# Reshaping a minibinder for dephospho-CoA kinase

The target is dephospho-CoA kinase from Eubacterium, the enzyme that completes coenzyme A synthesis. The site is a largely helical surface that mixes nonpolar side chains with charged and polar ones.

Target sequence, possibly a single domain: MVIGLMGGVGSGKSTVLDYLEENYGAYIIQSDHVAKEIMTPGFKVFDKLSKAFPEVIENGKINSKKLASIVFNDKDKLDTLNSITHPGTIEEILNRIEQSNNSIIVVESALLLGSGLESHCDELWYVYCEHNERVNRLVENRGYSVEKSEEIISNQPSDEEYNHFADEFIDNTFSVEKTREQIDMILSNKEC

Starting 63-residue minibinder: EAETYEGRSSDGRNRYEKRIYEFDDGTAAVYLFFDENDELEDVLITLRDKNGKLKYEISLLED

Backbone model:
């Protein structure tokens, strides 16, 4: 069973992922981790980036600050970067799904909707957290300002958008125990 | 053509710069986030479709 786990930044998806991995043996694929990992030596994306941006390669690695400066100032180079990294991330996620032997696979992404990954998921689960609590968690756990937190949240799909497409809903506003109870209830109603 | 924006935290300790580039199929943006020492702490790249729906997001500096 492939679960697409959706939820905005600061919703606490890691609580759900950890529980599914530890208590249900789920194989976890986090899209933001994959996106960064494929930008390292040994991946096709790294090779493509090295060819497109030879000037950012230092000691066999991408200098991320130099890459950022280049694409901040150059529309065509930003387009080139996105055209390599976006499809490459999707391809790597799909490869990991295909190679997994686990009975439960979880693909986690705040941006799952519209990515093309949703058609490879058997179910879509939405992890909700009340807006003010999301901001509090981003400030406390990541050291963001309130303004940075609001800006990043505003970039992502609304609660209404997520909930419209979700097969299952998990409220992670409150305690870890209440979140785990919801996960157990959801899975007890399924035969996997 | 780029639209350029700046933001600052209410206490004045944090700021960001943002550029939005328009393409035929949507927009792409680059954020530069700076810490209270005015050092670059994160770079966020976003990709949106014509309806403004976020399609892709990557942080280049945050591990």
């Amino acid at each position: 069973m492939v679960i697409g786990l959706m939820g905005g930044v600061g919703s606490g998806k890691s609580t759900v992922l950890d529980y599914l991995e530890e208590n249900y043996g789920a194989y976890i694929i986090q899209s933001d981790h994959v996106a960064k990992e494929i930008m390292t030596p040994g991946f096709k994306v790294f090779d493509k980036l090295s060819k497109a941006f030879p000037e950012v390669i230092e000691n066999g690695k991408i200098n991320s600050k130099k890459l950022a400066s280049i694409v901040f100032n150059d529309k065509d180079k930003l387009d080139t970067l996105n055209s390599i990294t976006h499809p490459g991330t999707i391809e790597e996620i799909l490869n990991r799904i295909e190679q997994s032997n686990n009975s439960i696979i979880v693909v986690e992404s705040a941006l799952l909707l519209g990515s093309g990954l949703e058609s490879h998921c058997d179910e879509l689960w939405y992890v909700y957290c009340e807006h003010n609590e999301r901001v509090n968690r981003l400030v406390e756990n990541r050291g963001y300002s309130v303004e940075k937190s609001e800006e990043i949240i505003s970039n992502q799909p609304s609660d209404e958008e997520y909930n419209h497409f979700a097969d299952e809903f998990i409220d992670n506003t409150f305690s870890v125990e209440k979140t785990r109870e919801q996960i157990d209830m959801i899975l007890s109603n399924k035969e996997c | 053509e780029a639209e350029t924006y700046e933001g600052r935290s209410s206490d004045g300790r944090n700021r960001y710069e943002k550029r939005i580039y328009e393409f035929d199929d949507g927009t792409a943006a680059v954020y530069l986030f700076f810490d209270e020492n005015d050092e670059l702490e994160d770079v966020l790249i976003t990709l949106r479709d014509k309806n403004g729906k976020l399609k892709y997001e990557i942080s280049l500096l945050e591990d």

All structures and binding effects here come from computation, not measurement. Each variant mutates the working design, the best binder so far, and is compared with it.

## I45W

Binder I45, on strand 4, rests against target L78. Is I45W predicted to help binding, hinder it, or neither?

Result: A large hindrance. The variant cannot be placed reliably on the target, so its contacts are unknown. Tryptophan is probably too bulky for the space isoleucine fills.

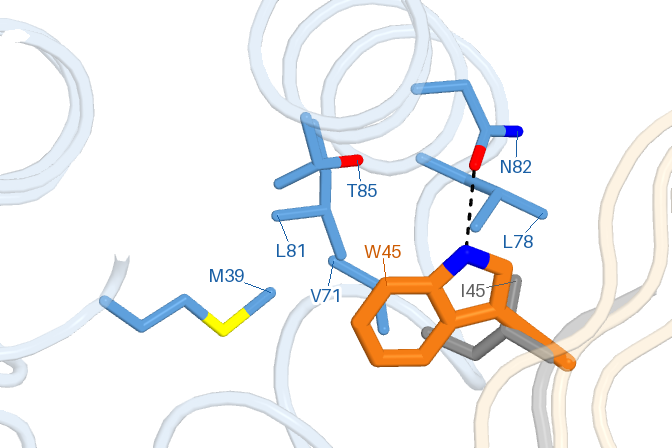
I45W near target L78, L81 and N82, with the old side chain gray, the new one orange and target residues blue. Each close-up shows one of several predicted models, with close polar atoms joined by dashes; some don't hold up in repeat predictions, and the text doesn't count them.

## A28S

Binder A28, on strand 3, also touches target L78. What is the expected affinity change for A28S?

Result: An increase. Serine keeps that contact and adds a hydrogen bond to target N82. Its hydroxyl likely reaches a polar partner while adding little bulk. A28S joins the working design.

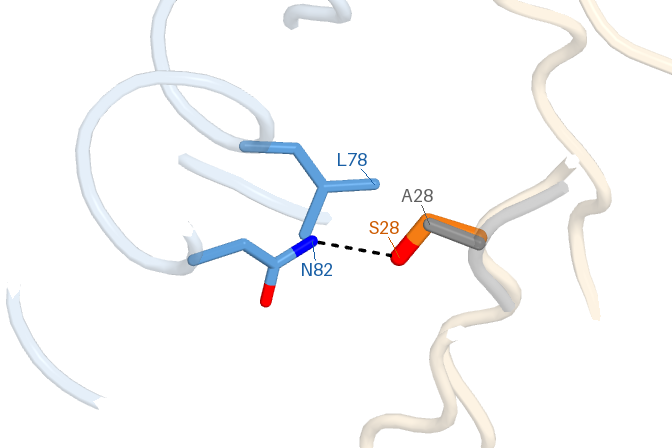
A28S with target L78 and N82.

## L40F

Binder L40 sits in a loop and only grazes target K65. Is L40F a predicted improvement over the working design?

Result: No, it's a long step backward, with no dependable model of the complex. So faint a contact does not explain this; the ring may disturb the binder's own loop. Leucine stays.

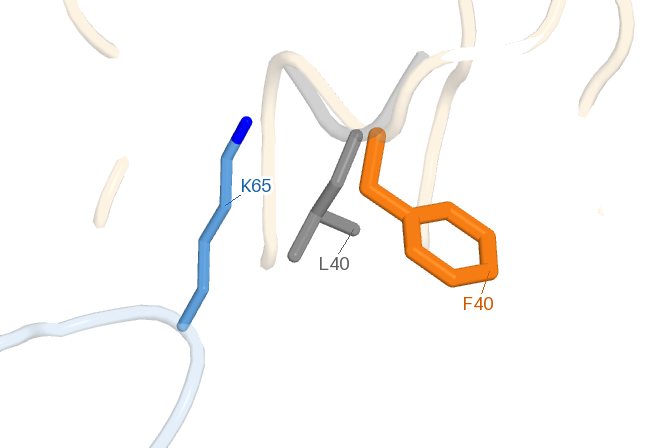
L40F beside target K65.

## N14H

Binder N14, in a loop, lies against target S145. Does N14H give better predicted affinity?

Result: No, about equal affinity. Histidine touches the same serine and gains nothing, suggesting that either polar side chain serves here. The working design keeps asparagine.

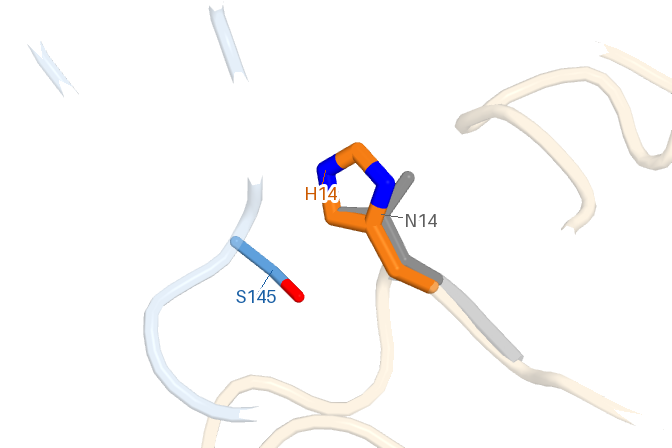
N14H beside target S145.

## Y31I and Y56F

Binder Y31, on strand 3, touches target E151 and hydrogen-bonds to both E151 and N155. Binder Y56, on strand 5, meets target T85 and H86 and hydrogen-bonds to T89. What is the computed verdict on Y31I with Y56F?

Result: A large hindrance, and both tyrosines stay. The binder settles differently, with I31 against target V71 and F72, and F56 against target A35, T85, H86 and T89. Both tyrosines' hydrogen bonds vanish, as does the one from binder S28 to target N82. Losing these polar anchors may be the cause, but this variant cannot apportion the blame.

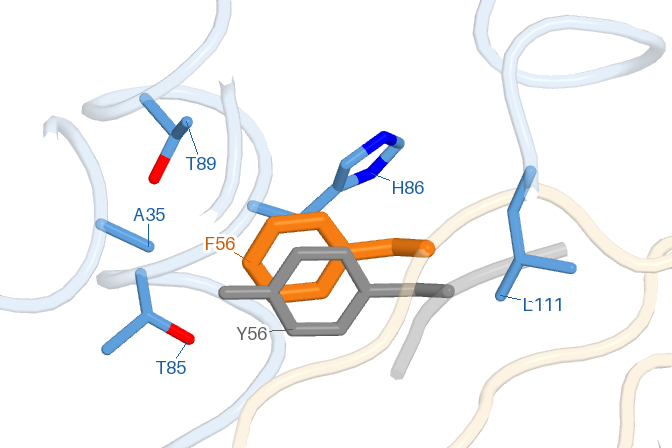
The Y56F half of the pair, with target A35, T85, H86 and T89.

## F33I

Binder F33, on strand 3, leans on target K148. How is affinity expected to change with F33I?

Result: A large decrease, and no trustworthy bound arrangement emerges. An aromatic face can cover lysine's long hydrocarbon stem, which the shorter, branched isoleucine probably does poorly. The mutation is dropped.

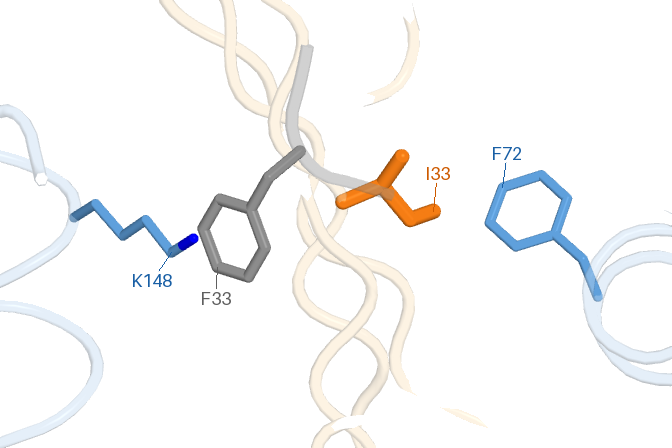
F33I laid onto the earlier design's pose, with target F72 and K148.

## L54P

Binder L54, in the loop before strand 5, touches target L111, N155 and Q156. Is L54P modelled as an improvement for binding?

Result: Yes, an improvement. Proline keeps only the L111 contact in this model, while binder S9 now meets target E147 and binder Y31 settles against target N155. Since the position itself loses contacts, the benefit may come from proline stiffening the loop. L54P is carried forward.

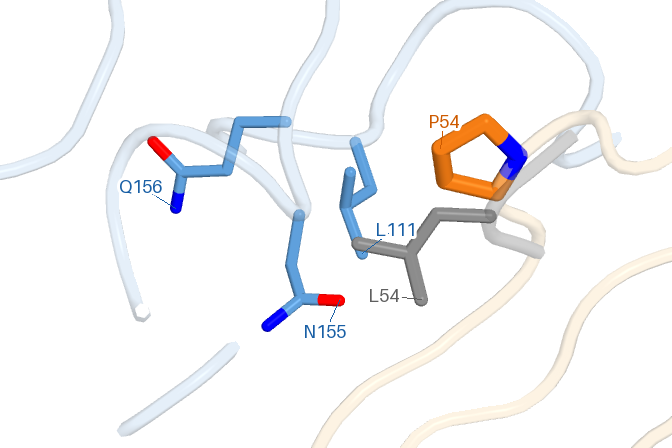
L54P with target L111, N155 and Q156.

## Y56F and S59W

On strand 5, binder Y56 lies along target T85, H86 and T89, hydrogen-bonding to the last, while binder S59 just brushes target K36. Do Y56F and S59W together give better predicted affinity?

Result: Yes, better affinity. F56 keeps all three neighbors without the hydrogen bond, and W59 reaches target I152. Binder I58 also gains contact with target T85. Burying more nonpolar surface is a plausible reason, though neither mutation can be credited alone. Both enter the working design.

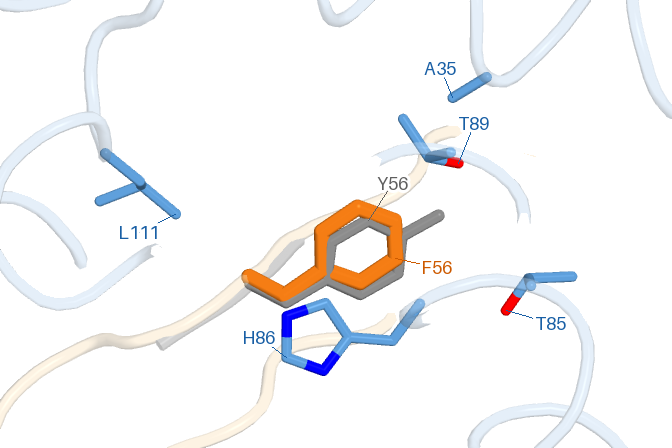
The Y56F half of the pair, with target T85, H86, T89 and L111.

## F33W

Binder F33 still rests on target K148. Should F33W help or hinder binding, according to the prediction?

Result: Neither, really. Tryptophan keeps K148 and adds target I152, but binder Y16 loses its hold on target E151, so gains and losses may cancel. Set beside F33I, this suggests that the position needs an aromatic ring. Phenylalanine stays.

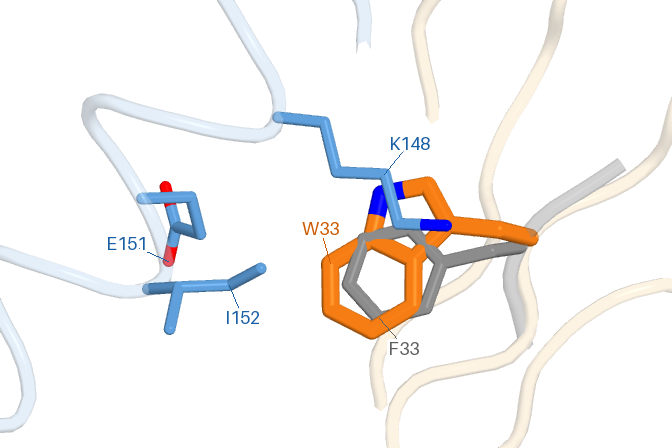
F33W with target K148, E151 and I152.

## L61F

Binder L61, in the final loop, touches target S64 and K65. What affinity change is expected from L61F?

Result: None to speak of. Phenylalanine keeps both contacts, and its backbone hydrogen-bonds to target K36. This spot near the chain end seems to accept either hydrophobic side chain, and leucine is retained.

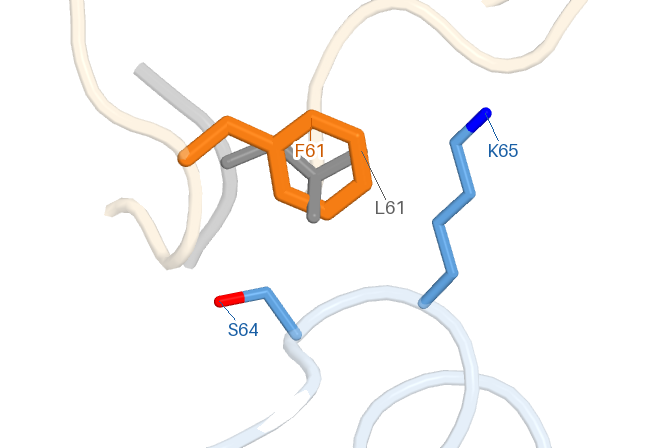
L61F with target S64 and K65.

## F23M

Binder F23, on strand 2, sits against target K75 and D79. Is F23M a predicted improvement over the working design?

Result: No, it's on par. Methionine keeps both neighbors and also reaches target L78. A flexible nonpolar chain apparently covers this patch as well as a ring does. The working design is unchanged.

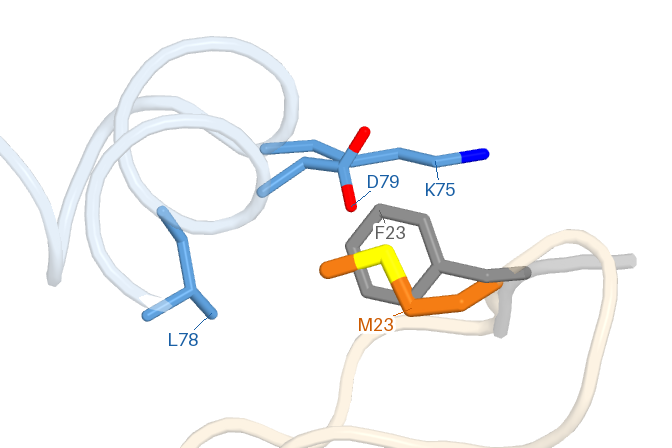
F23M with target K75, L78 and D79.

## Y31I

Binder Y31 both contacts and hydrogen-bonds to target E151 and N155. Does Y31I by itself give better modelled affinity?

Result: No, poorer affinity. As in the earlier pair, isoleucine meets target V71 and F72 instead, and binder S28 loses target L78 and N82. Binder S10 also loses its backbone bond to target E147. Tyrosine's reach and hydroxyl likely hold the sheet in position, a job that new nonpolar contacts do not replace. Y31 stays.

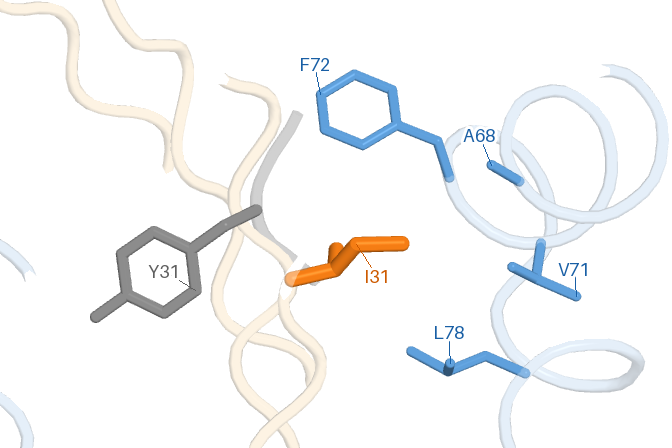
Y31I with the old binder laid onto the new pose, near target A68, V71, F72 and L78.

## N14H and Y16K

Binder N14 now scarcely reaches target S145, while binder Y16, on strand 2, lies against target E151 and hydrogen-bonds to it. Are N14H and Y16K together a predicted help or a hindrance?

Result: A large hindrance, and neither is kept. Both new residues lack lasting contact with the target, and the binder moves, pulling its R19 away from target F72. Lysine forms no salt bridge with E151 despite their opposite charges.

N14H alone was neutral earlier, so suspicion falls on Y16K. Yet F33W removed the Y16 contacts without a net cost, so the ring may also matter for the binder's own structure.

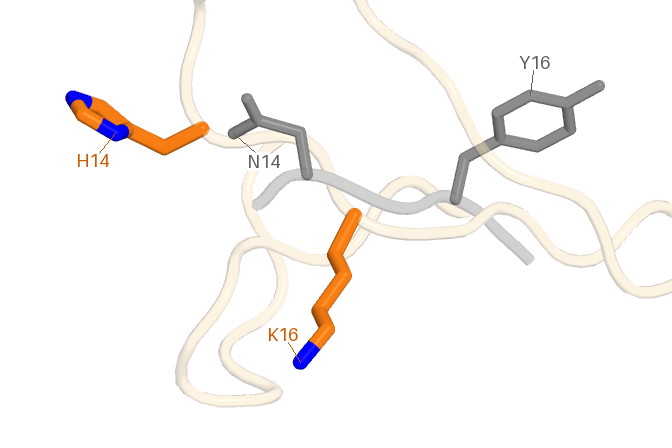
Y16K and N14H with the old binder laid onto the new pose, and no target residue close enough to draw.

## D25S

Binder D25 sits in a loop without any persistent target contact. What is the expected affinity change for D25S?

Result: Essentially none. Serine also stays clear of the target, which probably explains why removing the charge matters so little. Aspartate remains.

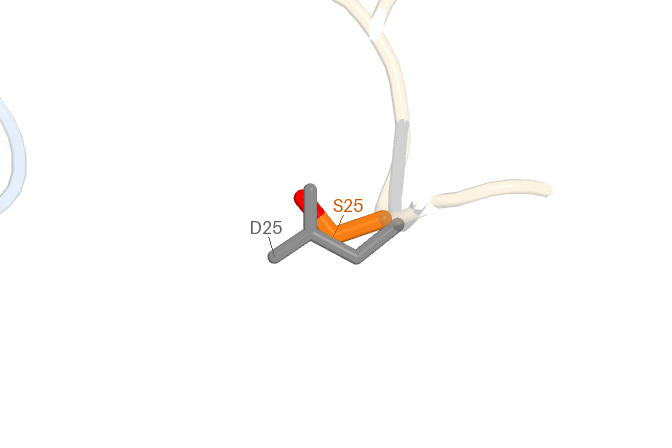
D25S, with no target residue near enough to draw.

## K18R

Binder K18, on strand 2, forms a salt bridge with target E151. Is K18R predicted to improve on the working design?

Result: No, it's level. Arginine makes the same salt bridge, so either positive side chain seems adequate. Lysine is kept.

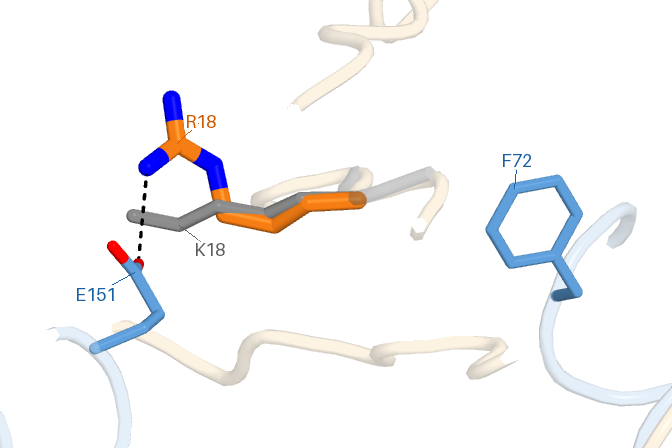
K18R with target F72 and E151.

## What this target wants from a binder

The best design carries A28S, L54P, Y56F and S59W, and is predicted to bind far better than the starting one.

Final sequence: EAETYEGRSSDGRNRYEKRIYEFDDGTSAVYLFFDENDELEDVLITLRDKNGKPKFEIWLLED

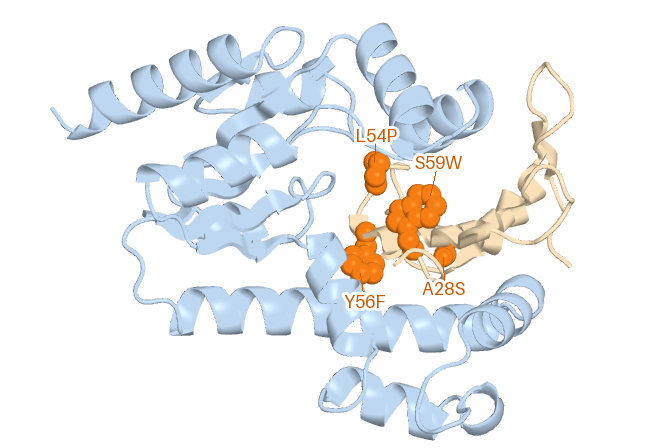
The final complex, with the target pale blue, the binder pale orange and the side chains that differ from the start as orange spheres.

The predictions favor snug nonpolar cover over target F72 and L78, supplied by binder Y21, V30, L32 and I45. At the edge of that patch, they favor a small hydrogen-bonding residue at binder position 28, facing target N82.

Around target E151 and N155, they favor binder tyrosines at 16 and 31, with lysine or arginine at 18. Binder position 33 does best with an aromatic ring against target K148.

Toward the binder's C-terminus, the models prefer proline at 54 and the pairing of F56, along target T85, H86 and T89, with W59, against target I152. Binder positions 14, 23, 25 and 61 tolerate the alternatives tried, without gain.

The changes to avoid, on these predictions, are extra bulk at binder positions 40 and 45, isoleucine in place of the rings at 31 and 33, and probably lysine at 16.